# Fitting a nanobody to an SCP2 domain

A methionine on a helix of the target, an SCP2 domain-containing protein from Bacillales, offers a flexible, nonpolar side chain for a nanobody to gather around.

Target sequence: MRFARPSTEEVFAMIDAALKHDPAAAKGKEGVYQFDLQGEDGGIFQMIIDENGGRAVKGAEKEPNVILILEADHFKDLVAKELNPTVAFMSGKLKIKGNMGLALKLQTLLNSVNF

Starting nanobody: QVQLVESGGALVQPGGSLRLSCAASGFTVYDYPMSWYRQAPGKEREWVAAILKYTDSTSYEDSVKGRFTISRDDARNTVYLQMNSLKPEDTAVYYCARLSMTPDEIRYYWGQGTQVTVSS

A model of the two together, with the target as the first chain:
């Protein structure tokens, strides 16, 4: 039996709050990061980072620089640090399109955000 | 130059065991994520197991978990795949891989592969 998990919308709301609380954590990671989350409780989400900080939104507000494609459950596993991002990439659970350098910066950014 | 040479593939009966070896040169296996992939006829190459750099942390594809073990021998600069309880669906060419991840590129280095055939 699995324990209850936050919805994908709740996870992105928490990311949005974290980015607004500590804008300095996003310094040097400017870009539009799109998450194409598949399966039940999926959807399109973006992290949008500019020189003034970052925010996270539901939908495709801006043209993305990098697109991360994965199941919503695997995304939640990544955020909870229950799935290693290198393993996710090797196993094909995570597909990356666009700017690979930004994808690596995203890993650092998400690790700096306290959940 | 980076080289990976797999060995140990063979024809075995269902339920049998094999140990694959991946001898590496031109780099230290401890310093990179190392993995095994396999490709069955008519299918795309798929991930089997990984061992992460600087740790003994391992991960496995669900269908091999509990049957296969990836390991690393730093003194021999070699990665192994111990395969137990082999099934016909494990029949494939097995490839050793090194993953390099830098801000400029994500790149795999591959060996030549070694054939594993599990035949009843």
């Amino acid at each position: 039996m699995r324990f209850a998990r936050p919805s994908t919308e709740e996870v992105f709301a928490m990311i949005d709050a974290a980015l607004k609380h500590d804008p300095a954590a996003a310094k040097g990671k400017e870009g539009v990061y799109q998450f194409d989350l598949q399966g039940e409780d999926g959807g399109i989400f973006q992290m949008i980072i500019d020189e003034n900080g970052g925010r996270a939104v539901k939908g495709a507000e801006k043209e993305p620089n990098v697109i991360l494609i994965l199941e919503a459950d695997h995304f939640k596993d990544l955020v909870a640090k229950e799935l290693n991002p290198t393993v996710a990439f090797m196993s094909g659970k995570l597909k990356i399109k666009g700017n690979m350098g930004l994808a690596l910066k995203l890993q650092t950014l998400l690790n700096s955000v306290n959940f | 130059q980076v080289q990976l040479v797999e060995s140990g593939g063979a024809l075995v009966q269902p339920g049998g065991s094999l140990r694959l070896s991946c001898a590496a040169s031109g780099f230290t296996v401890y310093d990179y994520p190392m993995s095994w992939y396999r490709q069955a006829p008519g299918k795309e190459r798929e991930w089997v197991a990984a061992i992460l750099k600087y740790t003994d942390s391992t991960s496995y594809e669900d269908s091999v978990k509990g049957r296969f073990t990836i390991s690393r021998d730093d003194a021999r600069n070699t990665v192994y795949l111990q395969m137990n309880s082999l099934k016909p669906e494990d029949t494939a060419v097995y490839y050793c891989a090194r993953l390099s991840m830098t801000p400029d590129e994500i790149r795999y280095y591959w060996g030549q592969g070694t054939q594993v055939t599990v035949s009843s």

All structures and binding effects here are computed, not measured. Numbering is sequential along each chain, not an antibody scheme, and residues belong to the binder unless assigned to the target.

That methionine, target Met90, initially meets binder Pro33, Trp47, Ala50 and Leu99, while binder Tyr37 hydrogen-bonds to its backbone. Each candidate is compared with the working design, the best so far.

## Candidate 1: K53P

Is K53P a gain or a loss for binding, in your view?

Result: A predicted gain. Neither lysine nor proline at this CDR2 position keeps contact with the target, so contacts offer no explanation. Proline may steady the loop. K53P enters the working design.

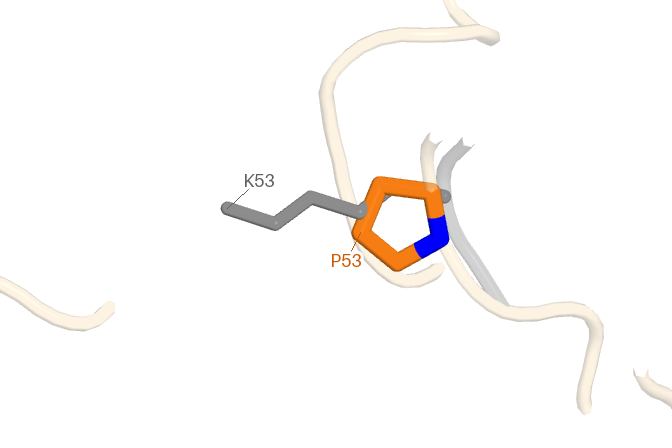
K53P, with the old side chain gray and the new one orange; target residues, blue in close-ups, are too distant to appear. Each close-up shows one of several predicted models, with close polar atoms joined by dashes; the text counts only contacts that most of the models share.

## Candidate 2: S59D

Would S59D be expected to raise or lower binding?

Result: Neither; predicted binding is about unchanged. Aspartate rests against target Val87 just as the CDR2 serine does, and its charge finds no new partner. Ser59 stays.

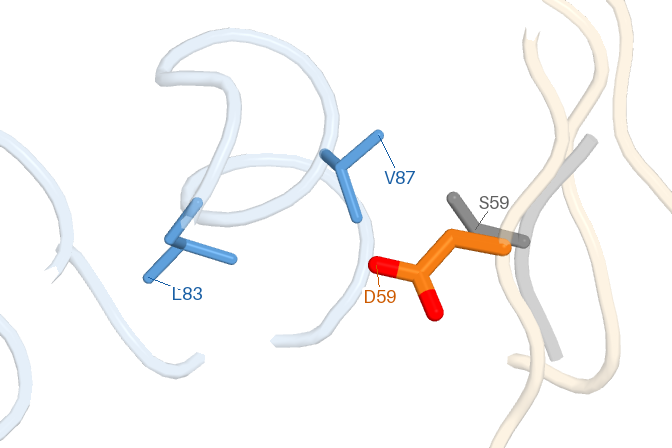
S59D beside target Leu83 and Val87.

## Candidate 3: P33K/S59F/P103H

Would the nanobody bind better or worse after P33K/S59F/P103H?

Result: Far worse, as modelled, with no reliable pose. Beforehand, Pro33 in CDR1 meets target Thr86 and Met90, Ser59 meets target Val87, and Pro103 in CDR3 grazes target Gly101 and Leu104. A charge beside the methionine may be costly, but no substitution is isolated.

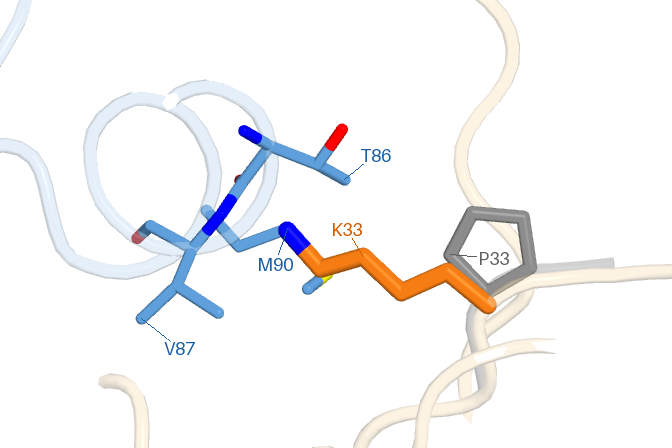
P33K laid onto the earlier pose, with target Thr86, Val87 and Met90.

## Candidate 4: P33I/L52Y/Y108V

If you introduce P33I/L52Y/Y108V, does binding go down?

Result: Yes, predicted binding drops sharply, and the pose is uncertain. Besides replacing Pro33, this enlarges CDR2's Leu52, which lies against target Asn84, Thr86 and Val87, and removes a CDR3 ring from target Phe89 and Met90. Any of these could spoil the fit.

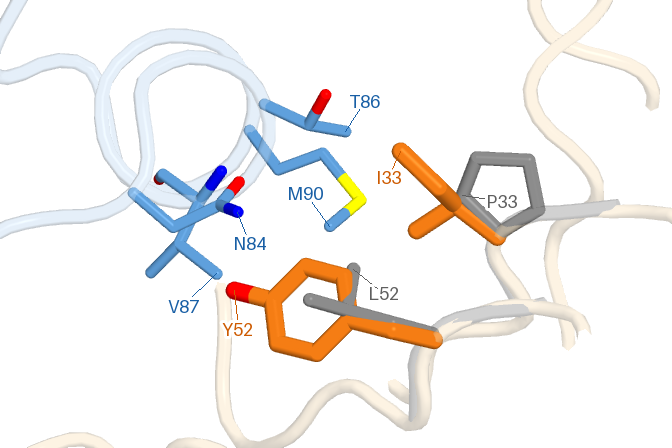
L52Y and P33I laid onto the earlier pose, with target Asn84, Thr86, Val87 and Met90.

## Candidate 5: M101K

What is the effect of M101K on binding?

Result: Strongly negative in the prediction, with no dependable pose. Met101 in CDR3 leans on target Leu104. Lysine is similarly long and flexible, but its charged tip probably suits that nonpolar neighbor poorly.

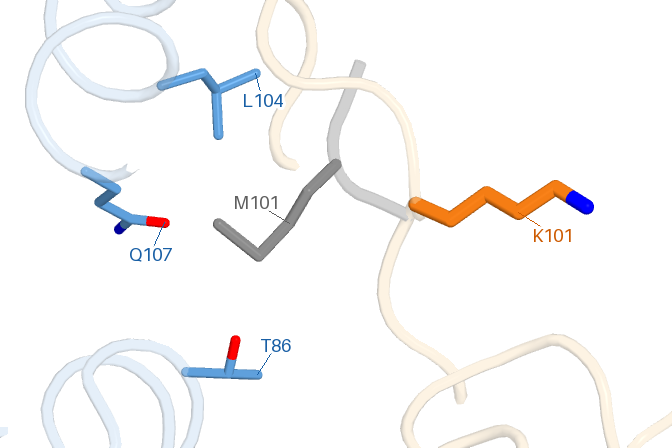
M101K laid onto the earlier pose, with target Thr86, Leu104 and Gln107.

## Candidate 6: D104Y/I106F/Y108F

Would you call D104Y/I106F/Y108F a gain or a loss?

Result: A computed gain. In CDR3, Ile106 reaches target Phe89 and Met100; Phe106 adds target Ile96 and Leu104. Tyr104 brushes target Met100, where aspartate had no lasting contact, and Phe108 keeps the tyrosine's partners. Pro103 also replaces Met101 against target Leu104.

Broader nonpolar coverage by Phe106 is a plausible cause, though this candidate cannot separate the three. All join the working design.

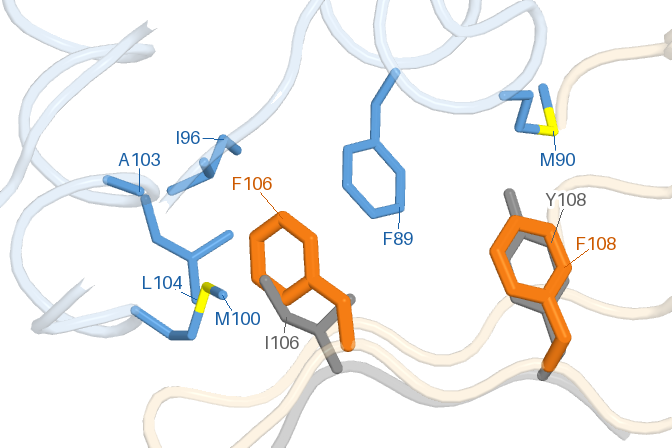
I106F and Y108F among target Phe89, Met90, Ile96, Met100 and Leu104.

## Candidate 7: P33N/A50G/E105S

Should P33N/A50G/E105S raise or lower binding?

Result: Lower it greatly, by prediction, leaving no credible pose. Pro33 and CDR2's Ala50 both touch target Met90, while CDR3's Glu105 skims target Met100. A polar asparagine and the loss of alanine's methyl group may weaken the enclosure around target Met90.

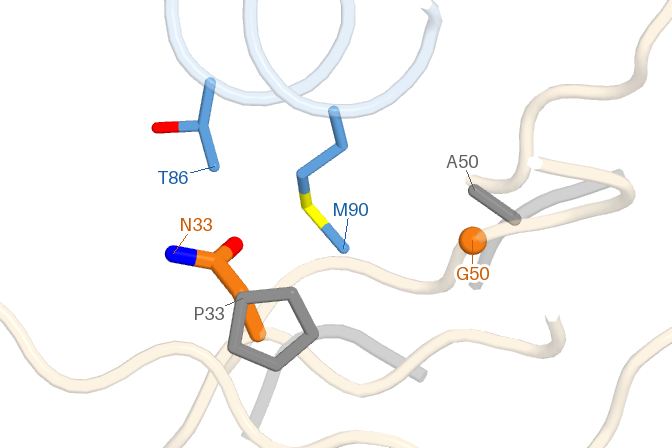
P33N and A50G beside target Thr86 and Met90.

## Candidate 8: P33L/S35M/P103Y

Is binding better or worse after P33L/S35M/P103Y?

Result: Much worse, as computed, and the pose is unresolved. In the working design, Pro33 and, faintly, Ser35 touch target Met90. Pro103 rests on target Leu104 and makes a backbone-to-backbone hydrogen bond with target Gly101. All three replacements are larger, so crowding is possible, as is lost proline rigidity.

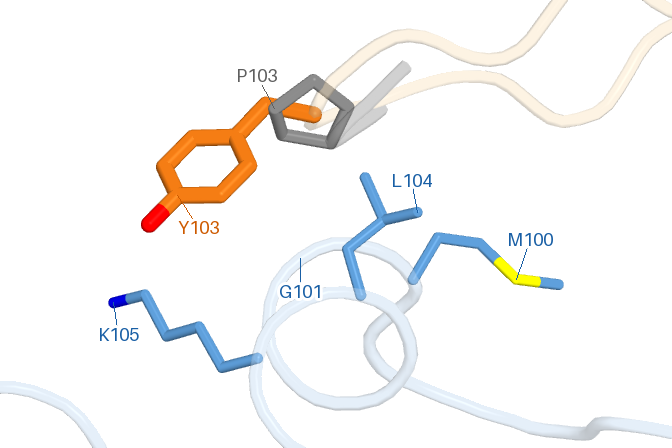
P103Y laid onto the earlier pose, with target Met100, Gly101, Leu104 and Lys105.

## Candidate 9: S35P/T55S/S100D

Does binding fall if you introduce S35P/T55S/S100D?

Result: No, it is predicted to rise. Pro35 in CDR1 settles against target Met90, which serine only grazes. Positions 55 in CDR2 and 100 in CDR3 have no stable target contact before or after. Leu52 loses target Asn84 and Thr86, and Phe108 loses target Met90.

A compact nonpolar ring beside the methionine may outweigh those losses, although the other substitutions could act through loop shape. All three are carried forward.

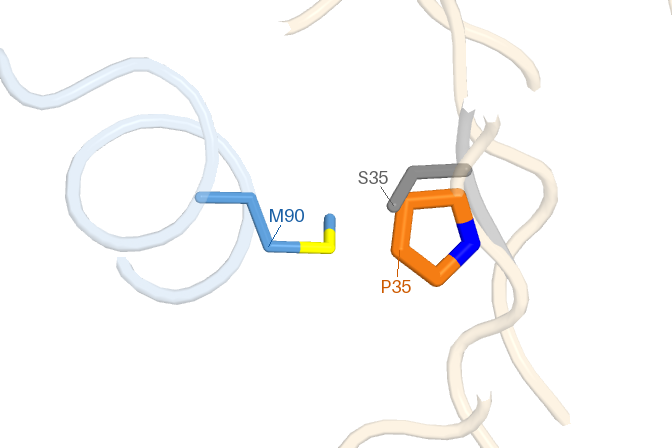
S35P beside target Met90.

## Candidate 10: L99F/F106P/F108T

What effect does L99F/F106P/F108T have on binding?

Result: Strongly negative, as modelled. In CDR3, Phe99 adds target Thr86, but Pro106 gives up target Ile96 and Leu104, and Thr108 loses target Phe89. Among other shifts, Ala50 leaves target Met90. Stripping two aromatic rings from the nonpolar patch may explain the loss, though Phe99 could contribute.

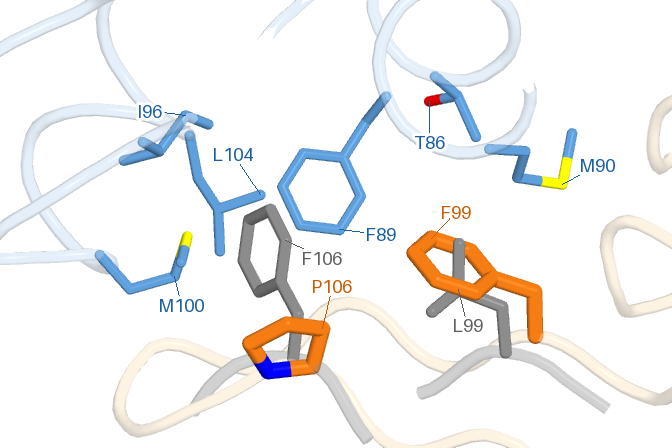
F106P and L99F with target Thr86, Phe89, Met90, Ile96, Met100 and Leu104.

## Candidate 11: P35M/P103L/F108I

Is P35M/P103L/F108I a gain or a loss?

Result: A large predicted loss, without a trustworthy pose. The original residues meet target Met90, Leu104 and Phe89, respectively. Every replacement is nonpolar, suggesting that shape and backbone restraint matter beyond hydrophobicity.

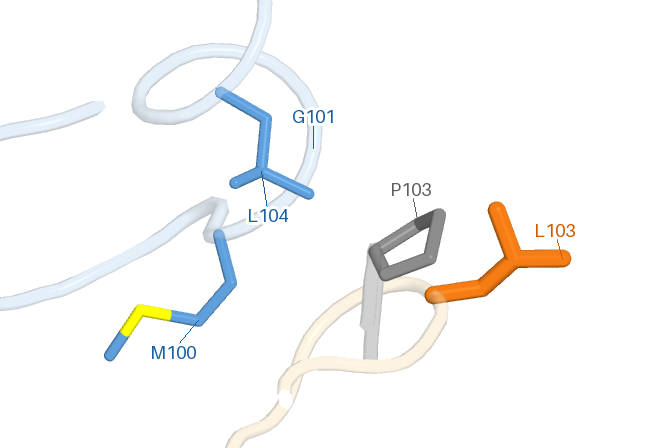
P103L laid onto the earlier pose, with target Met100, Gly101 and Leu104.

## Candidate 12: P35L/L99W/T102K

Would you expect P35L/L99W/T102K to raise or lower binding?

Result: Lower it steeply, the prediction says, and no clear pose emerges. Pro35 and Leu99 both lie against target Met90, so enlarging them may crowd it. In CDR3, T102K also puts a charge where threonine lightly touches target Met100 and Leu104.

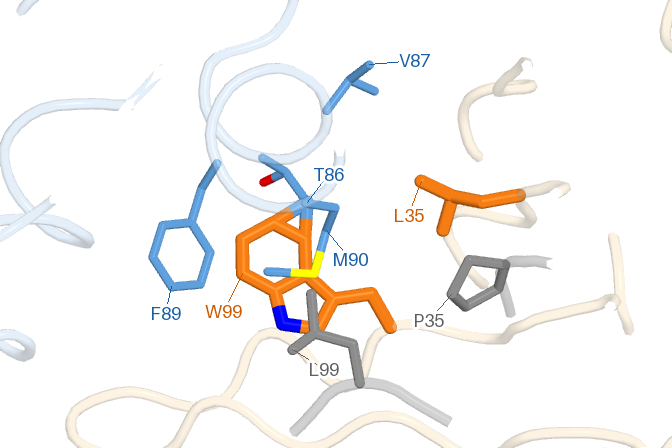
L99W and P35L with target Thr86, Val87, Phe89 and Met90.

## Candidate 13: S59I/P103L/F106L

Does the nanobody bind better or worse with S59I/P103L/F106L?

Result: Far worse in the model, with no settled pose. Ser59 borders target Val87, while Pro103 and Phe106 share target Leu104. Two leucines may fail to reproduce the fit of those rings, but individual effects remain unknown.

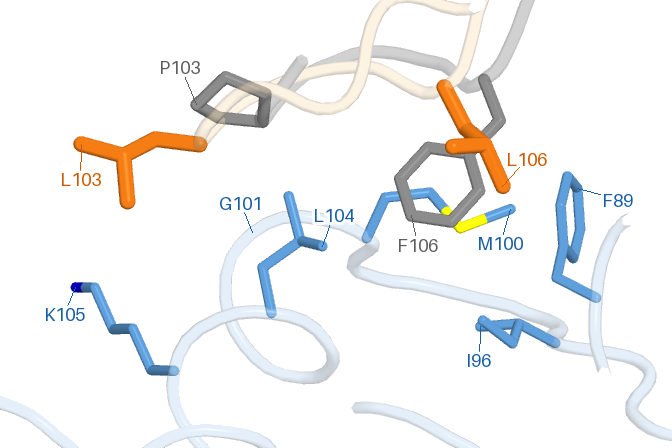
F106L and P103L with target Phe89, Ile96, Met100, Gly101 and Leu104.

## Candidate 14: F106I

If you introduce F106I, does binding go down?

Result: Yes, computed binding falls sharply. Isoleucine keeps target Phe89 and Met100 but misses target Ile96 and Leu104. Pro103 also yields its place on target Leu104 to Met101. This lone reversal supports the inference that phenylalanine's broad ring spans the patch better than a shorter, branched side chain.

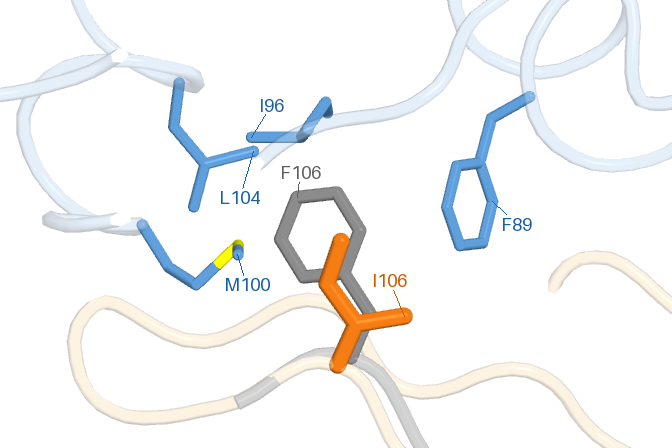
F106I with target Phe89, Ile96, Met100 and Leu104.

## Candidate 15: P103M/Y104F/E105L

In brief, what is the effect of P103M/Y104F/E105L?

Result: Very negative, by prediction. Met103 retains the backbone hydrogen bond to target Gly101 but no longer rests on target Leu104. Binder positions 104 and 105 still only skim target Met100. Proline's fit or stiffness may be what is missing, though its neighbors change too.

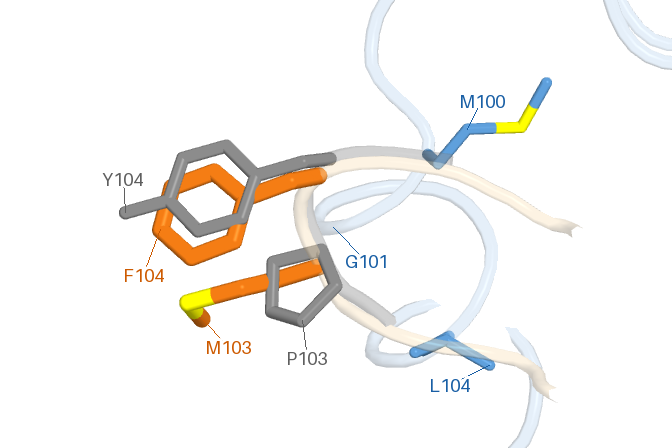
P103M and Y104F with target Met100, Gly101 and Leu104.

## Candidate 16: S59Y

Do you judge S59Y a gain or a loss?

Result: Seemingly neither; a predicted wash. Tyrosine keeps target Val87 and adds target Asn84, while Leu52 loses target Val87. These changes may cancel. Ser59 stays.

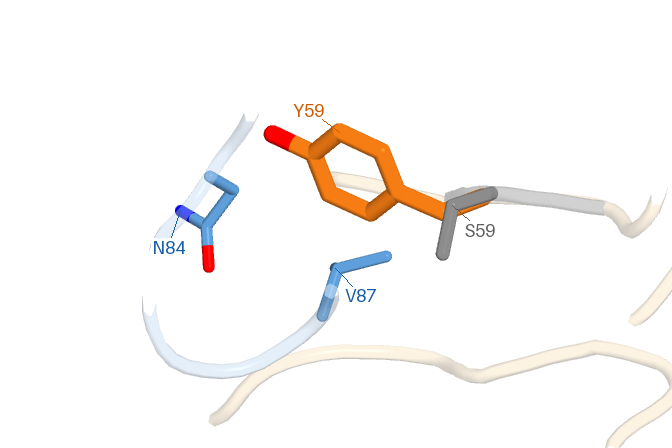
S59Y beside target Asn84 and Val87.

## Candidate 17: L99Y

Relative to the working design, would L99Y raise or lower binding?

Result: Lower it greatly, as computed. Tyr99 keeps target Phe89 and Met90 and adds target Thr86, while Met101 gains target Leu104. The contacts do not explain the loss; a bulky ring or poorly accommodated hydroxyl might.

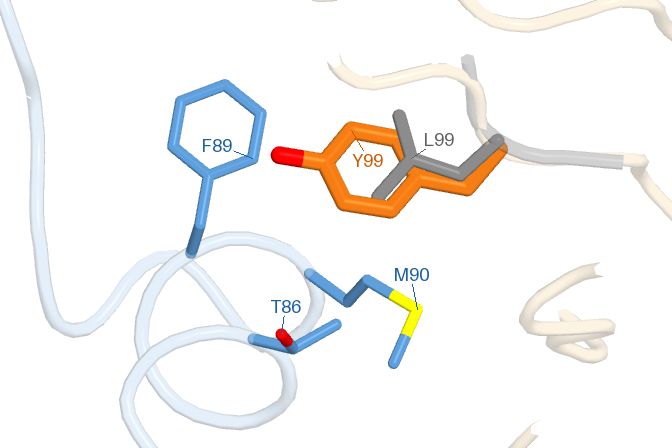
L99Y with target Thr86, Phe89 and Met90.

## What this target wants

The best design is candidate 9, which carries S35P/K53P/T55S/S100D/D104Y/I106F/Y108F. It is predicted to bind far better than the start, with a confidently modelled interface.

Final sequence: QVQLVESGGALVQPGGSLRLSCAASGFTVYDYPMPWYRQAPGKEREWVAAILPYSDSTSYEDSVKGRFTISRDDARNTVYLQMNSLKPEDTAVYYCARLDMTPYEFRFYWGQGTQVTVSS

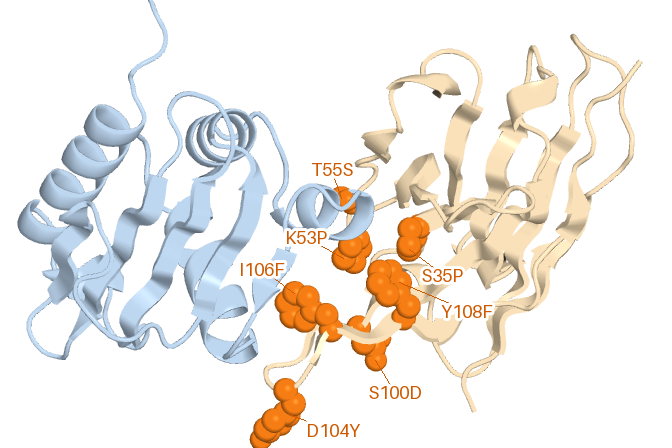
The final complex, with the target pale blue, the binder pale orange and side chains that differ from the start as orange spheres.

The predictions favor a close, nonpolar enclosure of target Met90 by Pro33, Pro35, Ala50, Leu99 and framework Trp47, with framework Tyr37 hydrogen-bonding to its backbone. In CDR3, they favor phenylalanine at 106 across target Phe89, Ile96, Met100 and Leu104, accompanied by Phe108 on target Phe89 and Pro103 at target Gly101 and Leu104. Proline at 53 helps without touching the target, and position 59 tolerates serine, aspartate or tyrosine.

They argue most directly against lysine at 101, isoleucine at 106 and tyrosine at 99. Every candidate replacing Pro33, Pro35 or Pro103 also fares much worse, though always alongside other substitutions. Overall, they favor keeping those compact rings and placing aromatic bulk selectively, since extra contact alone does not ensure better predicted binding.